Nanobody design against a Serpula lacrymans retrotransposon gag domain-containing protein

The target is a retrotransposon gag domain-containing protein from Serpula lacrymans var. lacrymans, possibly just one domain of it.

Target sequence: MSNAAASKPTKFGQIVSFDGMPDQANRWILSAKAYFDINDTIYDLDKKKVFEALSHMEEGAALAWKETKLTEYTGLGKYPKWADFKTDFNGTFITANIKGRKEERGKKVEEANHPQQYN

Starting nanobody, numbered sequentially: QVQLVESGGGSVQAGGSLRLSCAASGYIFNIGLMAWFRQAPGKGDERVAVISVAMGITNYADSVKGRFTISQDNAKNTVYLQMNSLKPEDTALYYCASRLDDEDNKDYQNWGQGTQVTVSS

Predicted structure:
Amino acid sequence: MSNAAASKPTKFGQIVSFDGMPDQANRWILSAKAYFDINDTIYDLDKKKVFEALSHMEEGAALAWKETKLTEYTGLGKYPKWADFKTDFNGTFITANIKGRKEERGKKVEEANHPQQYN
Amino acid sequence: QVQLVESGGGSVQAGGSLRLSCAASGYIFNIGLMAWFRQAPGKGDERVAVISVAMGITNYADSVKGRFTISQDNAKNTVYLQMNSLKPEDTALYYCASRLDDEDNKDYQNWGQGTQVTVSS
Repeated sequence: MSNAAASKPTKFGQIVSFDGMPDQANRWILSAKAYFDINDTIYDLDKKKVFEALSHMEEGAALAWKETKLTEYTGLGKYPKWADFKTDFNGTFITANIKGRKEERGKKVEEANHPQQYN
Repeated sequence: QVQLVESGGGSVQAGGSLRLSCAASGYIFNIGLMAWFRQAPGKGDERVAVISVAMGITNYADSVKGRFTISQDNAKNTVYLQMNSLKPEDTALYYCASRLDDEDNKDYQNWGQGTQVTVSS
């Protein structure tokens, strides 16, 4: 089994880094899912998928989010299911982009809310 | 329902090449993966190649890496398997399968009937 994991076999078969840019977020998370699906002998547990996705968040808002999530998961003693991780990711990086665009179009009214995407 | 129809099989001498086609029809909107499997006489099924329909990324069995290439033509709803440098051990019934793009379901739901590939020494 270990030798199968040592060979990364696709011409697009690696998850690229995600830096937190909202315009790339949806494609990035769907690409990660596709990567796990084609490597399903390796990624047979949701915690492996979640850990692998987080390992590609090394810059920008993605790094900050990763650090928050690792603290949360360590405190809980478990990783979430992939579906729950994806929902949380989407709430943070995709929903925030839609909300940010609406605020740019409006006046200079400060948005008081902290993003709840971390919960 | 999805229907999968393979073509392109046949006989070839070792070192030769063949290209298989798998045409998909019916309700194809939710297909996430297409794959090629093979079954040699007296052996179990082996997934030799897989492609993500939406993202185009691929994976291969070690036994065929560097020799086989999976690709797709979404305008024709067709997936191909280019098989180069064929060996007698590649002799098998080759068939394609599709799997839904589903968070929870890892099984292939649709299977073609297959096309025979025979590689002679």

Nothing here is measured in a lab: the structures and the verdict on each effect are all computed predictions.

Step 1 swaps S52->R in the binder's CDR2, where the serine only grazes target A34 and I38. The change is predicted to hurt binding. The variant has no reliable modelled placement, perhaps because a long, charged arginine fits poorly beside these hydrophobic helix residues.

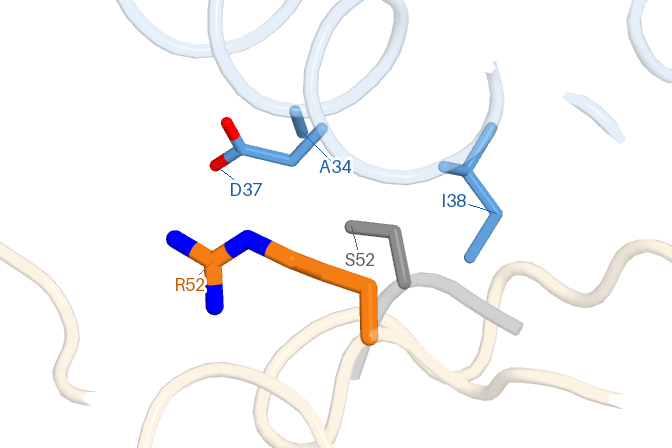
Binder S52->R beside target A34, D37 and I38, with the old side chain gray, the new one orange and target residues blue. The close-ups each come from a single predicted structure, whose polar contacts are dashed; the text goes by what most predictions agree on, which may be fewer bonds.

Step 2 combines M55->I and I57->L in CDR2 with E103->V in CDR3. M55 rests on target L30, S31 and A34, and I57 on F12, A34, Y35 and I38. E103 lies against target K33 and W82 and forms a salt bridge with K86. Benchmarked against the running best, the variant ranks about equally for predicted binding and is not kept. The binder shifts, I55 retains the methionine's partners, L57 loses target F12, and V103 makes no lasting contact. Binder K106 also leaves the like-charged target K49, which may offset the losses.

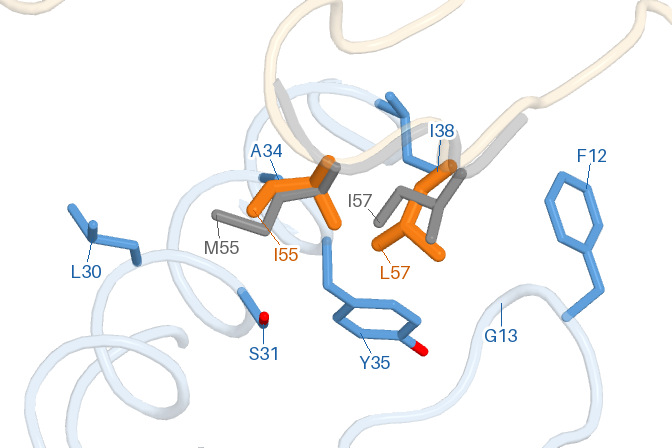
Binder I57->L and M55->I near target F12, L30, S31, A34, Y35 and I38.

Step 3 makes S52->G, N59->W and R99->I. S52 skims the target helix, while N59 in CDR2 touches target I38 and hydrogen-bonds to its backbone and to N39. R99 in CDR3 forms salt bridges with target D37 and D40. Predicted engagement of the target wanes sharply, and no convincing complex emerges. Isoleucine cannot pair with the two acids, which is a plausible cause, though the swaps cannot be separated.

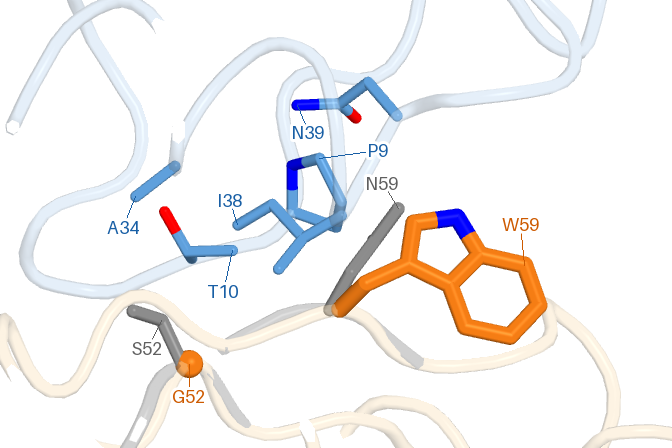
Binder N59->W and S52->G near target A34, I38 and N39, overlaid on the earlier pose.

Step 4 makes four CDR2 swaps: S52->W, M55->K, T58->E and N59->Y. S52 and T58 brush target I38, N59 bonds to its backbone, and M55 covers L30, S31 and A34. The combination seems to hurt predicted binding badly. The binder's position becomes uncertain, possibly because two new rings crowd the helix.

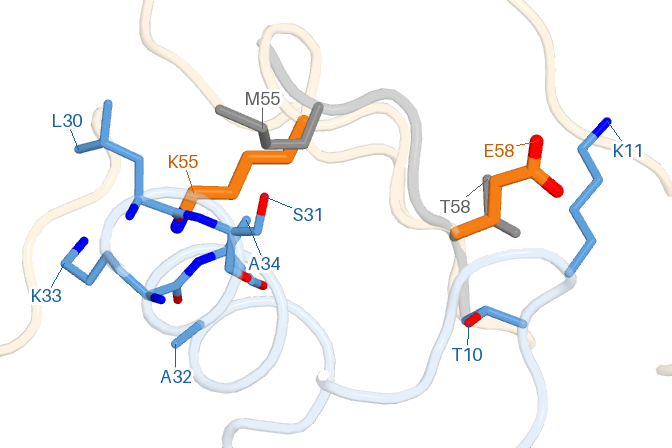
Binder M55->K and T58->E near target T10, K11, L30, S31 and A34, overlaid on the earlier pose.

Step 5 swaps I57->W, replacing the isoleucine that sits on target F12, A34, Y35 and I38. The variant ranks higher for predicted binding and becomes the running best. W57 keeps all four partners and reaches target G13. The binder shifts, so M55 leaves target L30 and N59 loses some contact with I38 and its bond to N39. The broad indole probably covers this hydrophobic patch between loop and helix well enough to outweigh those costs.

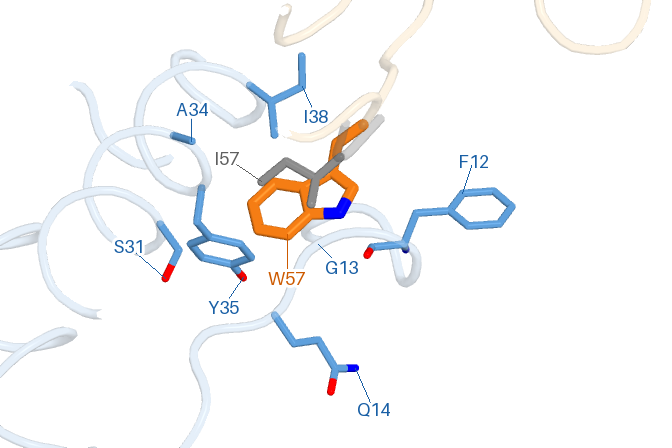
Binder I57->W among target F12, G13, A34, Y35 and I38.

Step 6 swaps M55->Y, where the methionine now touches only target S31. Modelled engagement intensifies, and Y55 is carried forward. The tyrosine lies on both target S31 and A34, although binder E103 slips off target W82 and A83. A flat ring may sit better over these small helix residues than a flexible chain does.

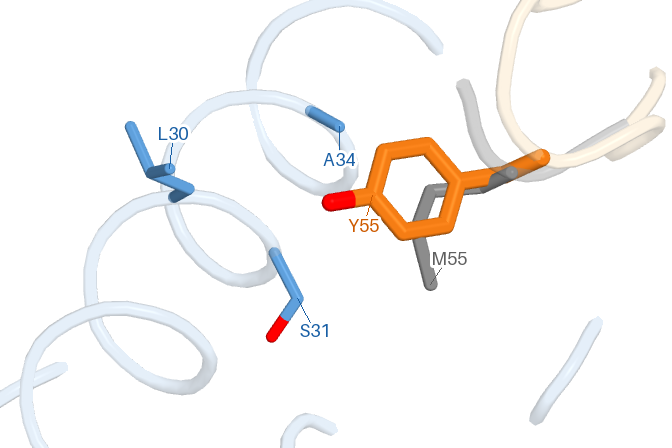
Binder M55->Y beside target L30, S31 and A34.

Step 7 swaps L33->Y in CDR1, where the leucine leans on target D37. The change is predicted to hurt severely and is dropped. No dependable pose results, suggesting too little room for a tyrosine against the helix here.

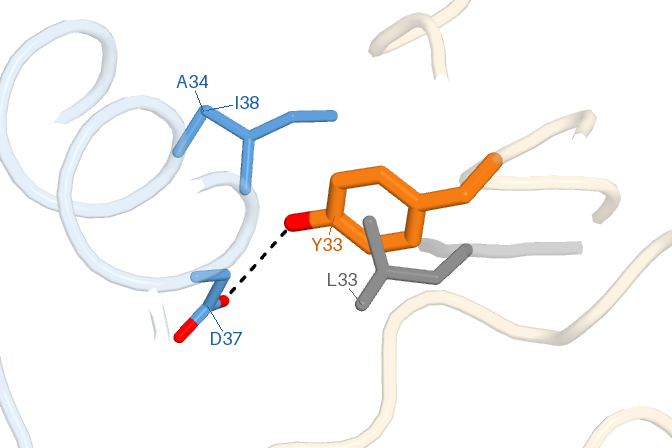
Binder L33->Y near target A34, D37 and I38.

Step 8 swaps W57->F, where the tryptophan covers target F12, A34, Y35 and I38. Against the running best, the variant ranks far lower for predicted binding, so W57 stays. F57 touches the same four residues, and binder Y55 even gains target L30, so the contacts do not explain the drop. The indole's particular size and shape may matter more than simply having an aromatic ring.

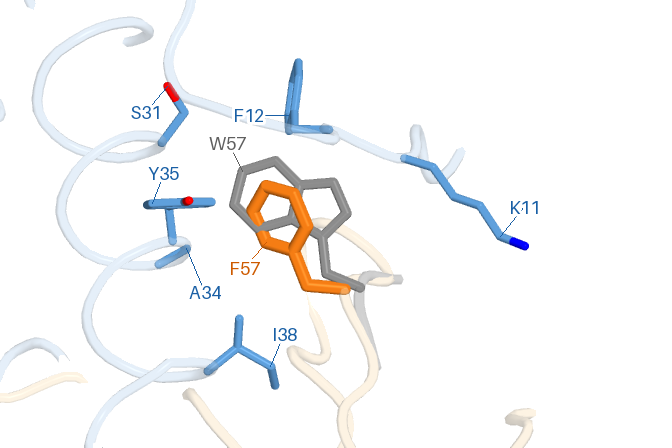
Binder W57->F among target F12, A34, Y35 and I38, with the old binder overlaid on the new pose.

Step 9 makes I51->V, S52->R, Y55->I and N59->Q in CDR2. I51 and S52 lightly touch target I38, Y55 rests on S31 and A34, and N59 bonds to the I38 backbone and N39. Computed engagement falls steeply, leaving no credible placement. R52 was unfavorable alone and may contribute, as may losing the ring at 55.

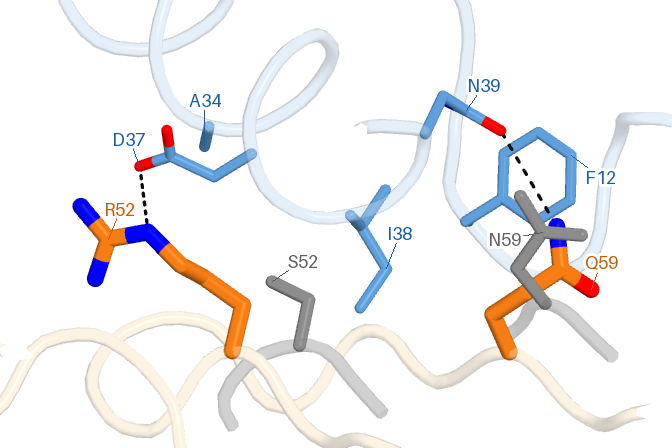
Binder N59->Q and S52->R near target A34, D37, I38 and N39.

Step 10 swaps D102->N in CDR3, where the aspartate has a backbone hydrogen bond with target K33. The change seems to do little to predicted binding and is not kept. The binder shifts and N102 only grazes that lysine, so neither the bond nor the negative charge appears essential.

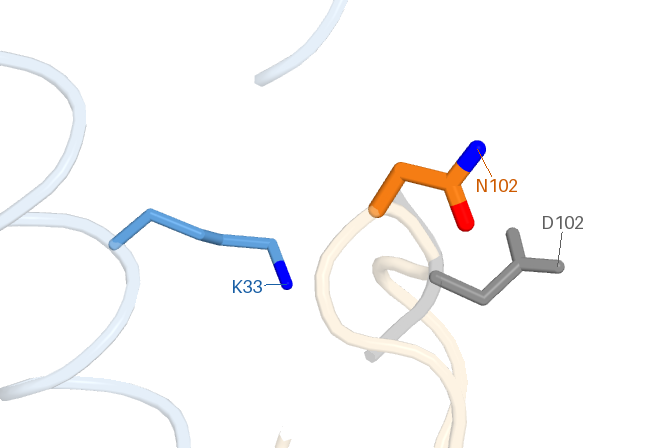
Binder D102->N beside target K33.

Step 11 makes V50->N, W57->V, T58->S and N59->Y in CDR2. V50 touches target I38, W57 fills the patch around F12 and Y35, T58 meets T10, and N59 bonds to I38 and N39. The variant ranks far below the running best for predicted binding, with no trustworthy pose. Stripping hydrophobic cover from target I38 is one likely factor.

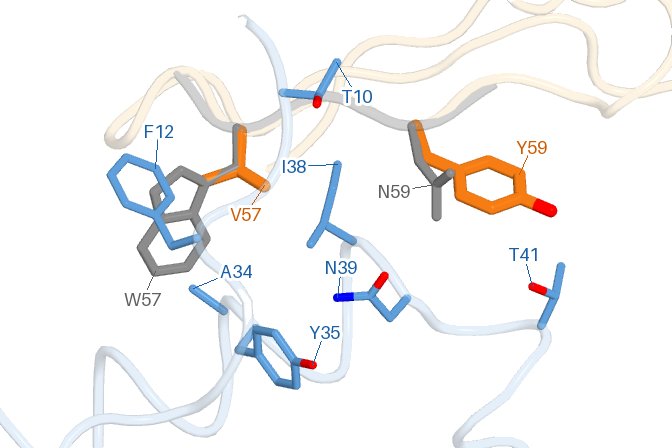
Binder W57->V and N59->Y near target F12, Y35, I38 and N39, overlaid on the earlier pose.

Step 12 makes S52->L, Y55->N and W57->E. All three old residues meet target A34, the serine only faintly, and the two rings extend over S31, F12, Y35 and I38. Predicted engagement wanes heavily, and the complex is poorly defined. Polar and charged side chains presumably suit this largely hydrophobic surface badly.

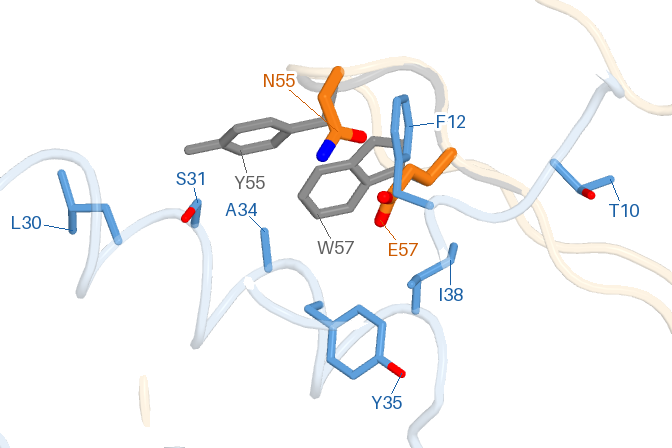
Binder W57->E and Y55->N near target F12, S31, A34, Y35 and I38, overlaid on the earlier pose.

Step 13 makes G32->D in CDR1, Y55->V and W57->L in CDR2, and D104->Y in CDR3. G32 has no lasting contact, Y55 and W57 cover the target surface around A34, and D104 skims target A83. The set is predicted to hurt greatly. In the shifted pose, D32 pairs with target K33 but sits near the like-charged D37, V55 loses S31, L57 loses F12, and Y104 finds no steady partner. Binder R99 also loses its bridge to target D40. Reduced packing and disturbed charge pairing probably both contribute.

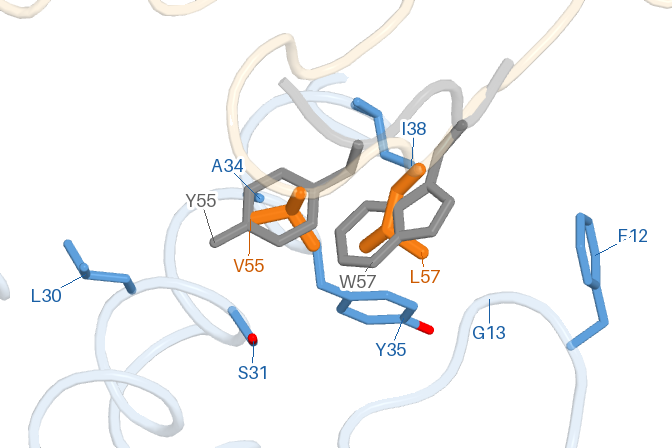
Binder W57->L and Y55->V near target F12, S31, A34, Y35 and I38.

Step 14 makes T58->E, D102->N and E103->D. T58 touches target T10, D102 has its backbone bond with K33, and E103 hydrogen-bonds to W82 and pairs with K86. The variant ranks higher for predicted binding, and all three swaps join the running best. E58 forms a backbone-to-backbone hydrogen bond with target K11, and N102 keeps the K33 bond. D103 holds the K86 bridge while lying against K33 and W82, and binder N59 gains target F12. Acids plausibly suit these lysine-bearing edges. N102 did little alone, which points to the other swaps or the combination.

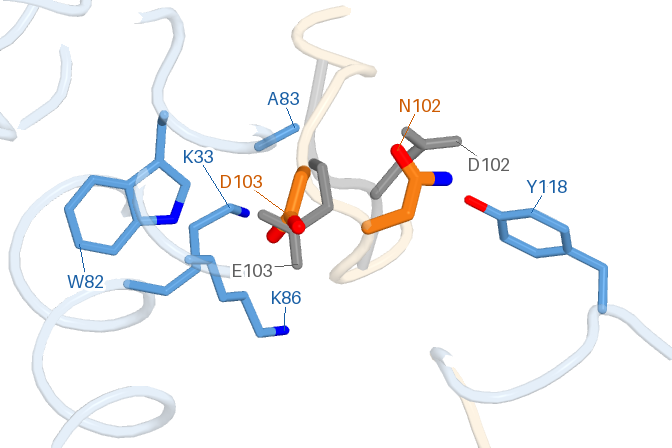
Binder E103->D and D102->N near target K33, W82, A83 and K86.

Step 15 makes F29->D in CDR1, V50->T in CDR2, and L100->Y and D104->Y in CDR3. F29 and L100 have no steady target contact, V50 rests on target I38, and D104 grazes A83. Modelled engagement strengthens, and all four are carried forward. D29 and Y100 still lack steady partners, T50 stays on target I38, and Y104 settles on A83. Binder N59 trades target F12 for contact with I38 and a bond to N39, while binder K106 reaches target D40. The added contacts may explain the gain, but no single swap can be credited.

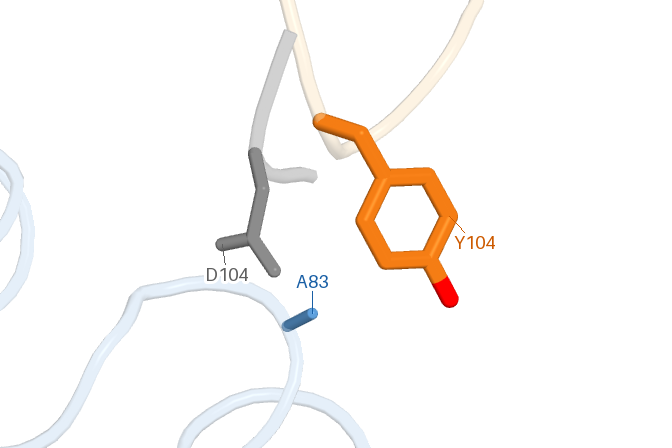
Binder D104->Y beside target A83.

Step 16 makes Y55->D, Y104->F and K106->P. Y55 lies on target S31 and A34, Y104 on A83, and K106 on D40. The change seems to hurt predicted binding considerably and is dropped. The variant finds no secure pose, perhaps because aspartate cannot replace the ring's packing or proline distorts CDR3.

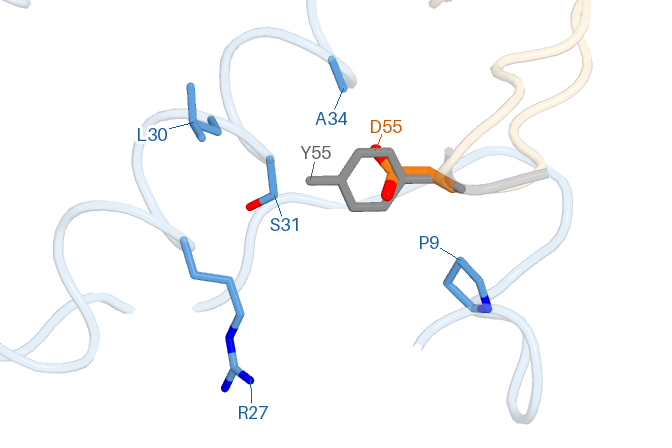
Binder Y55->D near target L30, S31 and A34, overlaid on the earlier pose.

The overall best is the step 15 design, which ranks far above the start for predicted binding and has a confidently modelled interface. It carries F29->D, V50->T, M55->Y, I57->W, T58->E, L100->Y, D102->N, E103->D and D104->Y.

Final sequence: QVQLVESGGGSVQAGGSLRLSCAASGYIDNIGLMAWFRQAPGKGDERVATISVAYGWENYADSVKGRFTISQDNAKNTVYLQMNSLKPEDTALYYCASRYDNDYNKDYQNWGQGTQVTVSS

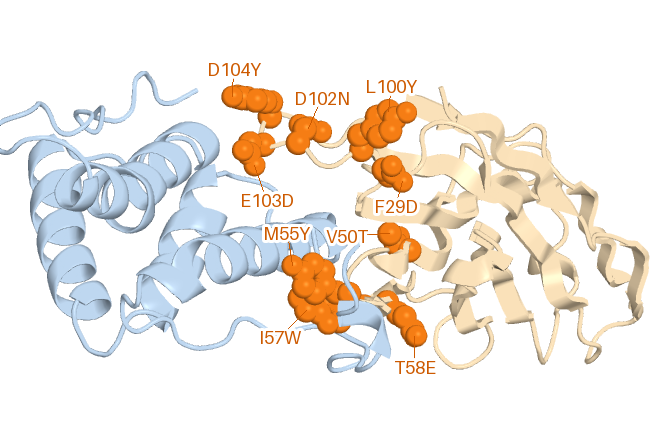
The whole final complex, with the target pale blue, the binder pale orange and side chains that differ from the start as orange spheres.

The predictions favor broad CDR2 rings over the target's helix and neighboring loop. The clearest support is for tryptophan at binder 57, covering target F12, A34, Y35 and I38, and tyrosine at 55, over S31 and A34. Binder L33 and T50 add compact packing on target I38, while N59 supplies hydrogen bonds to its backbone and to N39.

Around that core, the favored design matches charges: binder R47 pairs with target D40, R99 with D37 and D40, E58 with K11, and D103 with K86, while Y104 rests on target A83. These roles are less certain, since none was tested alone.

The predictions argue against phenylalanine at binder 57, tyrosine at 33 and arginine at 52. Every variant that replaces S52 or N59, or puts a small or charged side chain in place of Y55 or W57, is also predicted to bind worse, though most of that evidence comes from combined swaps.